Designing a minibinder for a GreA/GreB family elongation factor

The target is a GreA/GreB family transcription elongation factor from Niveispirillum, or possibly one domain of it.

Target sequence: MNRKVQIGDPPIRILRNDLEKIENLLDSLHRSYARISLFLQNEVMRADIVDGTVKGQFVQLGSHVSFTDEAGRVHAGTLFMPEESQPNPPDGISILTPVGCALLGLSPGQTISYDTIDSRTKQITVQAVQNPGD

The 92-residue starting binder: SSEKEKKKEKLKKAREEYREGLYRVVDVELKGVKDKKVIKKAKKVADKYVDELFDKGIVSSESQIGNIDIVVNSIELPPEFYEKIYKLAKNQ

Predicted complex (target, then binder):
């Protein structure tokens, strides 16, 4: 199993309600998502699972996230989980993508490495998180 | 207006960046396929998908500026996209 270079994956937090949604998604995924499913499972297994009453500045399903690439360019988007009954948000970043997986659970100032779909290793750093309900 | 023109230009640039990224996906997924006609046909599949995404307004310019790796790695590709390009490789 090809795990990315482990030079300090940051600690992450995942809401229990988000964990339940993510686990349901993982149980139903098409085989073509095998690589992203593995990455998402690893993030879930290493995360601190927190209750929905504990709020903090970390990326959740529905968060609007500002982050930088290795060149310092700023990107932003809303982390979402695909649902058949709901349209994707504008500027949406799907949890079923390398960037979406990498962002999950990060707090401002944290940097994580992710593998691109063409198997290169890249980094992103979270700048700001606006959570739903804040 | 000038503001409307700038938005159109950003979307046009984002569409082309996404297309380039999907071409890299085709190159990776069909690594080892030697028939260049197969690769070209698979990239036409990618072209149609890109145009559909942007024509339906699914991709916005805010998330797409300046880094092709972010663009390609933040928008999911459906299973039927992969199925189509693999079918082309099997038929050679």

The site on the target combines nonpolar and aromatic residues, including Y33, F67, I93, L96, P98, V99 and I117, with charged ones such as R35, D91, D118, R120 and K122. Nothing here is measured: structures and outcomes alike come from prediction. Every change is made in the binder, and each mutant is compared with the working design, the best so far.

1. Q: What does N73Y do in the binder's third helix? A: It underperforms the starting design in silico by a wide margin. Binder N73 lies against target P98, Y114 and T116 and makes hydrogen bonds involving the backbone at T97, V99 and I117. With tyrosine, no reliable complex is predicted, probably because the ring is too large for this close fit.

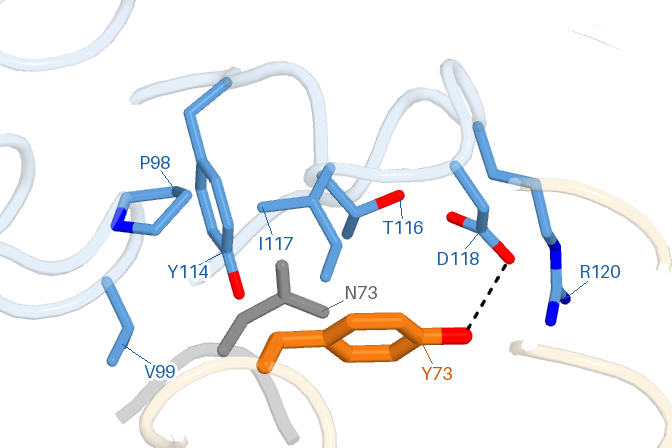
N73Y near target P98, V99, Y114, T116 and I117, with the old side chain gray, the new one orange and target residues blue. Throughout, dashed lines are the polar contacts of just the one model drawn; the text counts only contacts that most of the models share.

2. Q: And S74Q, one position along? A: This mutant underperforms in silico. The small serine rests against target I93 and V99, whereas glutamine leaves the binder's placement uncertain. A longer polar side chain may be hard to fit beside these nonpolar groups.

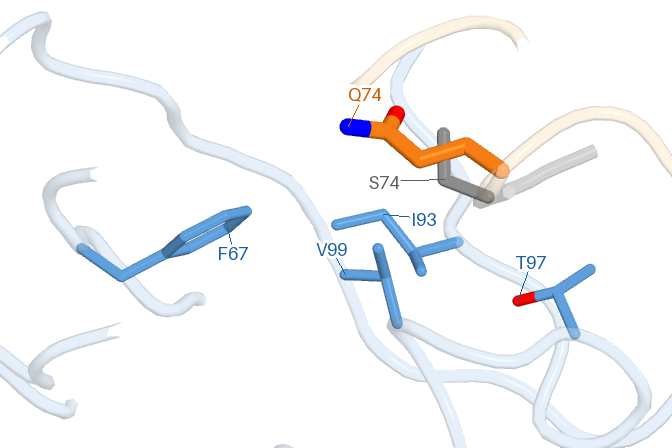
S74Q with target F67, I93, T97 and V99.

3. Q: How does E62Y/E76L, a pair of loop changes, fare? A: It outperforms in silico and becomes the working design. Binder E62 sits near the like charge of target D91; tyrosine removes that pairing but makes no lasting contact here. Binder E76 hydrogen-bonds to target Y33 and S94 and touches L96, while leucine packs against Y33, P82 and L96. Binder L77 also gains a backbone hydrogen bond to target Y33. Less repulsion and better nonpolar packing are both plausible, and neither change can be credited alone.

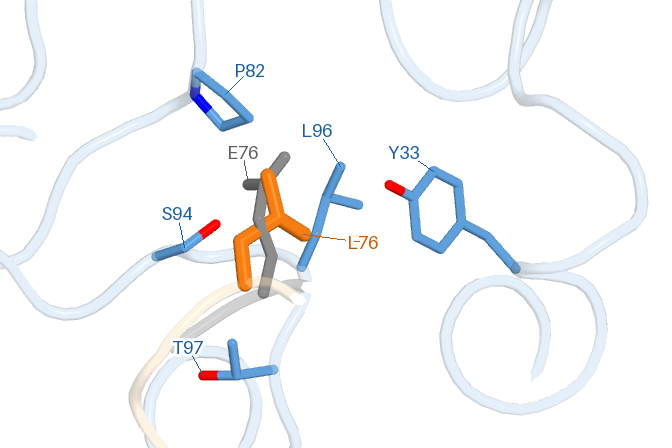
E76L with target Y33, P82, S94, L96 and T97.

4. Q: What comes of N73H/L77I, in the third helix and the following loop? A: In silico, it underperforms badly. The asparagine's hydrogen bonds and the link from binder L77 to target Y33 give way to an unresolved interface. Histidine may crowd its site as tyrosine seems to, but the branched isoleucine could also disturb the loop.

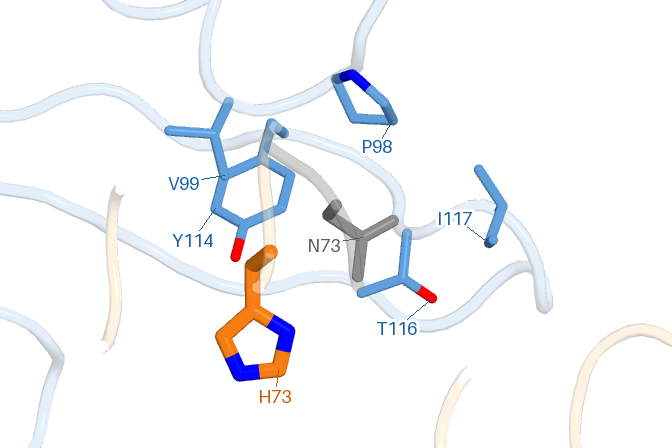
N73H, laid onto the earlier design's pose, with target P98, V99, Y114, T116 and I117.

5. Q: What about N73D, which keeps the shape and adds a charge? A: The mutant underperforms in silico. Aspartate retains the packing against target P98, Y114 and T116 and the bonds to V99 and I117. The bond to target T97 disappears, however, and binder V72 leaves target I117. A negative charge may be costly in such close quarters.

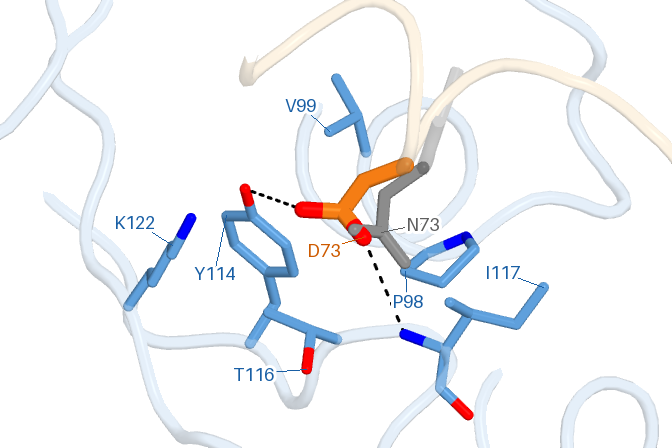
N73D with target P98, V99, Y114, T116, I117 and K122.

6. Q: Does D69E, in the third helix, make a difference? A: It outperforms in silico and joins the working design. The aspartate forms salt bridges with target R120 and K122 and touches T116, but also lies near negative D118. The longer glutamate keeps the R120 bridge without that close like charge, which may explain the gain. Binder L77 now reaches target I117, although binder G66, V72 and N73 lose contact with target R73, I117 and Y114, respectively.

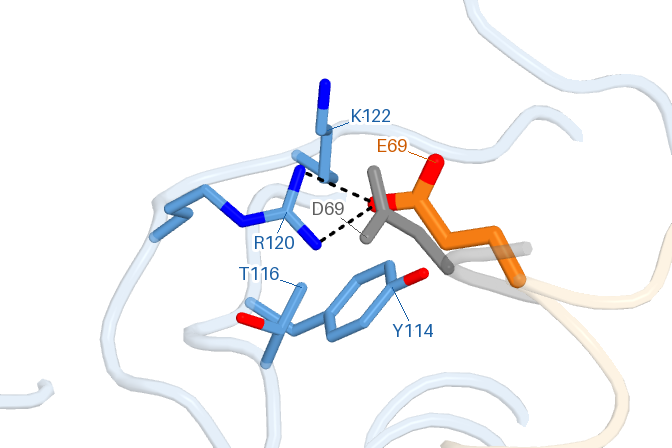
D69E with target Y114, T116, R120 and K122.

7. Q: How does N73D behave with E69 in place? A: Here it underperforms heavily in silico. Aspartate keeps the asparagine's contacts and adds target Y114, and binder I70 gains target V99. Meanwhile, binder S74 loses a backbone hydrogen bond to target S94, and binder L76 parts from target P82. These shifts hardly explain so large a drop; the added charge remains a likely cause.

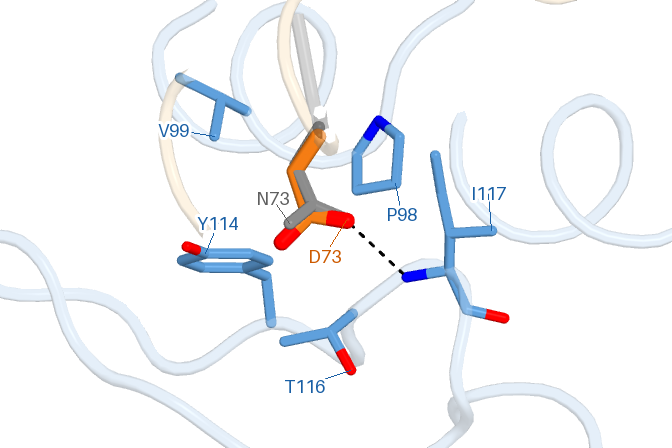
N73D with target P98, V99, Y114, T116 and I117.

8. Q: What if the two changes N73D/L76P are made together? A: The pair underperforms by far in silico. No dependable arrangement replaces the asparagine's network or the leucine's packing on target Y33, P82 and L96. N73D is already unfavorable alone, so the cost of proline, which is shorter and constrains the backbone, is unknown.

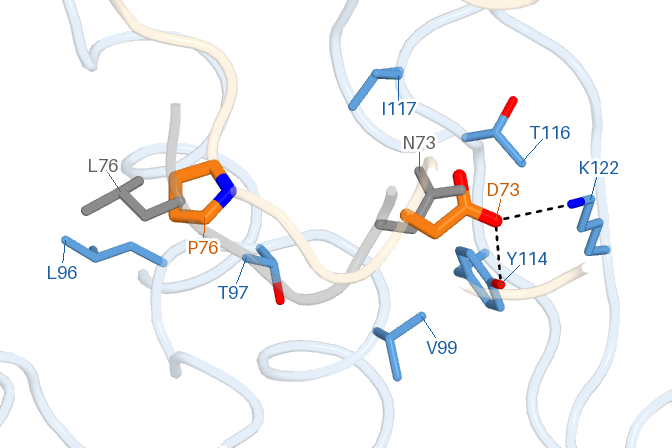
N73D/L76P with target L96, T97, V99, Y114, T116, I117 and K122.

9. Q: How about I75M/Y82D, in a loop and the fourth helix? A: This mutant severely underperforms in silico. Binder I75 only grazes target T97, and binder Y82 leans on target S32; the mutant cannot be placed with confidence. Trading a ring for a small acid could remove useful packing, while methionine could alter the binder's own fold. The two effects cannot be separated.

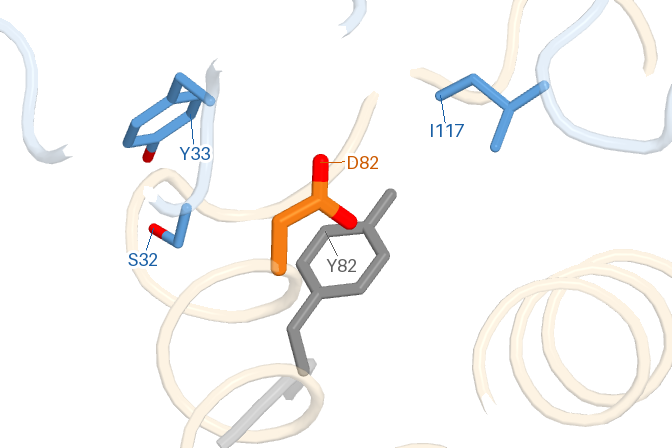
Y82D with target S32, Y33 and I117.

10. Q: What follows from E29P, in the first helix? A: In silico it underperforms by a long way. The glutamate's salt bridge to target R35 vanishes, proline makes no persistent contact, and binder L77 loses target I117. Proline also lacks the backbone NH used in helical hydrogen bonds, so distortion may matter as much as the missing charge.

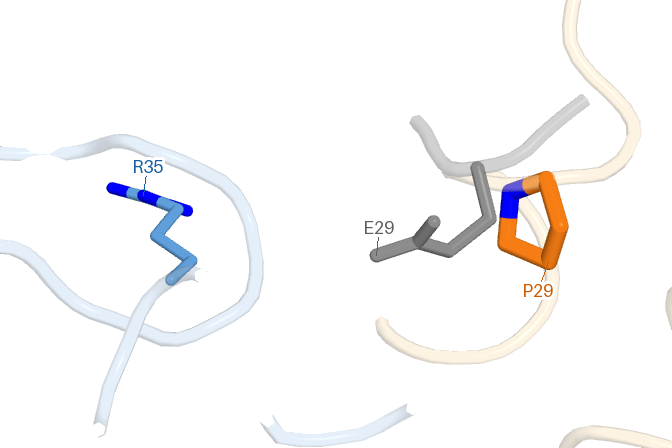
E29P with target R35.

11. Q: Where does N73M/L77F leave the design? A: It underperforms greatly in silico, with no trustworthy complex. Methionine lacks the asparagine's hydrogen-bonding amide, and phenylalanine adds bulk where binder L77 meets target Y33 and I117. Either could be responsible, though the result fits the other substitutions at binder position 73.

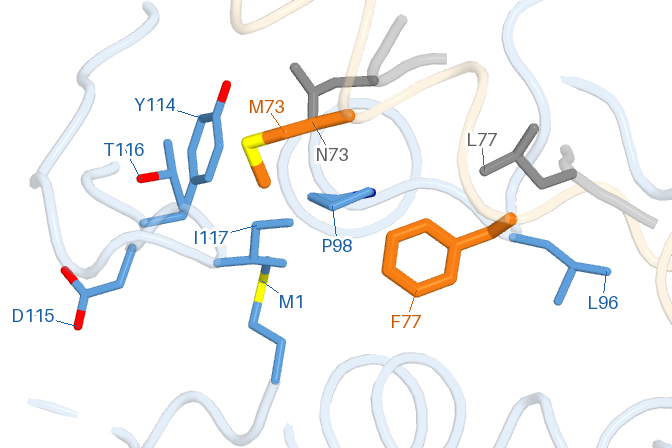
N73M/L77F with target M1, L96, P98, Y114, D115, T116 and I117.

12. Q: What does G21A do in the first helix? A: The mutant outperforms in silico, so A21 is carried forward. Glycine has no regular partner on the target, and alanine just brushes target D118. Target I117 regains contact with binder V72 and loses binder L77. Such small shifts explain little, but alanine favors helices more than glycine does and may steady this one.

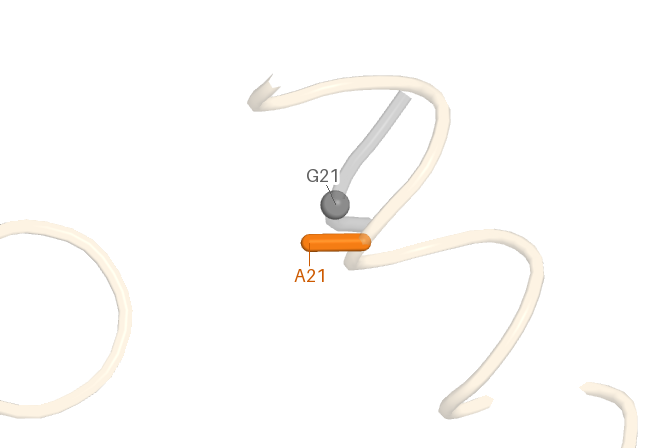
G21A, with no target residue close enough to be drawn.

13. Q: How do the loops respond to Y62H/L76M? A: This combination underperforms in silico. In the current working design, binder Y62 packs against target D91 and G92 and hydrogen-bonds to the G92 backbone. Histidine holds none of these, and binder S63 loses its bonds to target D91. Methionine keeps the leucine's contacts with target Y33 and L96 and adds P82. That points toward position 62, although neither change is tested alone.

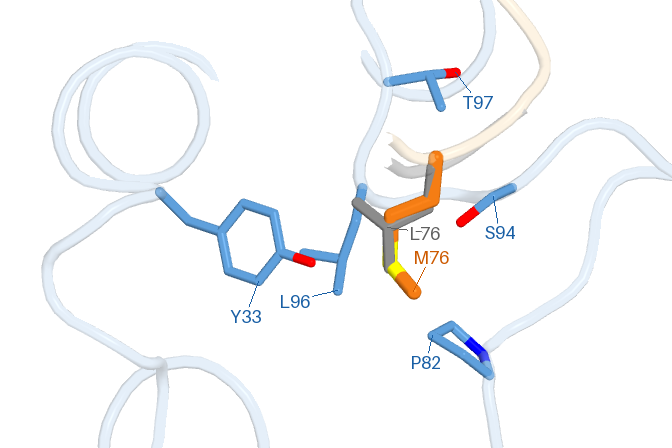
L76M with target Y33, P82, S94, L96 and T97.

14. Q: What happens with N67D/S74Y, in a loop and the third helix? A: It underperforms sharply in silico, and its position on the target is uncertain. Binder N67 hydrogen-bonds to target D69 and H75, so aspartate would put acid beside acid. Binder S74 touches target I93 and pairs backbones with S94, probably leaving little room for tyrosine. Either problem might suffice.

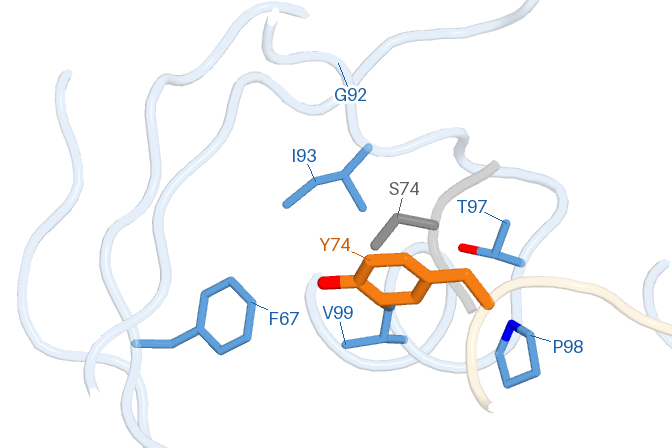
S74Y with target F67, G92, I93, T97, P98 and V99.

15. Q: And P79A, in the fourth helix? A: It performs about the same in silico, and the working design keeps proline. Both residues rest on target H30 and Y33, with alanine adding a backbone hydrogen bond to Y33. The proline ring appears dispensable for this contact.

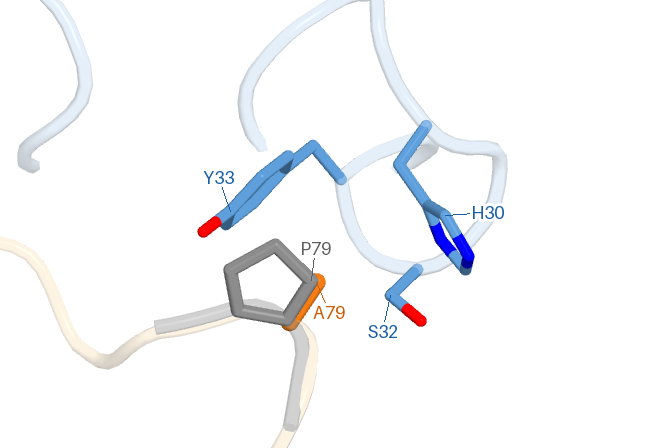
P79A with target H30, S32 and Y33.

16. Q: How does S74Q fare in the present working design? A: It underperforms in silico, this time drastically. Serine's close approach to target I93 and S94 is replaced by a complex too uncertain to interpret. With no second change involved, this supports the idea that space here is tight.

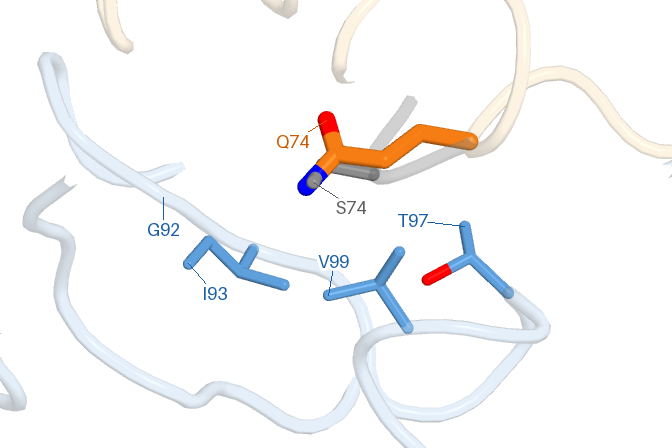
S74Q with target G92, I93, T97 and V99.

17. Q: What is the effect of E69Q in the third helix? A: The mutant underperforms in silico by a large margin. In the working design, binder E69 bridges to both target R120 and K122. Glutamine is similar in size but neutral, and yields no credible placement. The negative charge therefore seems essential here.

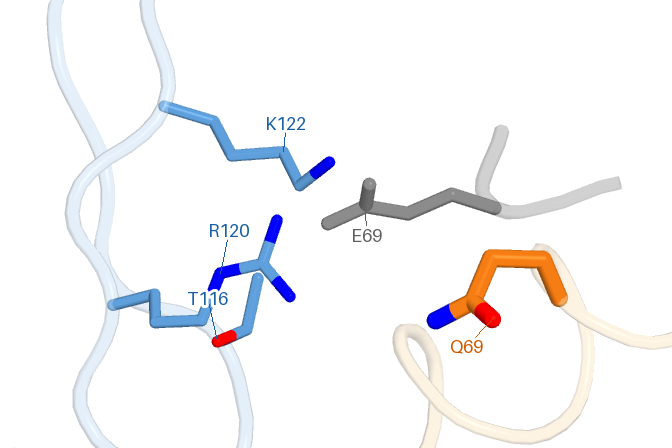
E69Q with target T116, R120 and K122.

The best design overall is mutant 12, carrying G21A/E62Y/D69E/E76L. It far outperforms the starting design in silico, and its interface is predicted with confidence.

Final sequence: SSEKEKKKEKLKKAREEYREALYRVVDVELKGVKDKKVIKKAKKVADKYVDELFDKGIVSSYSQIGNIEIVVNSILLPPEFYEKIYKLAKNQ

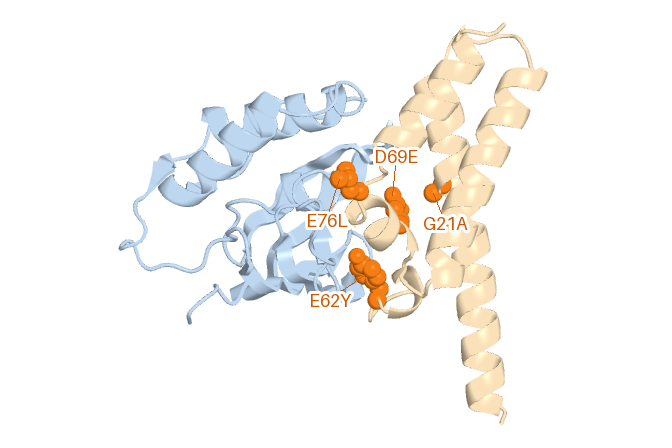
The final complex, with the target pale blue, the binder pale orange and side chains that differ from the start as orange spheres.

What does this target want from a binder? The predictions favor a close fit along the binder's third helix: a neutral asparagine at 73, hydrogen-bonded around target T97, V99 and I117, and a small serine at 74 beside target I93 and S94. At binder position 69 they favor a negative charge facing target R120 and K122, with glutamate preferred to aspartate.

Around that center, the favored design has leucine at 76 against target Y33 and L96, and tyrosine at 62 against target D91 and G92, though these two are only tested together. Alanine is preferred to glycine at binder position 21, and either proline or alanine serves at 79. Binder E29, facing target R35, is worth keeping, as are binder N67, L77 and Y82 on the weaker evidence of paired changes.

The predictions argue against bulk or negative charge at binder position 73, larger side chains at 74, a neutral amide at 69 and proline at 29. More tentatively, they discourage placing acids close to the target's own aspartates.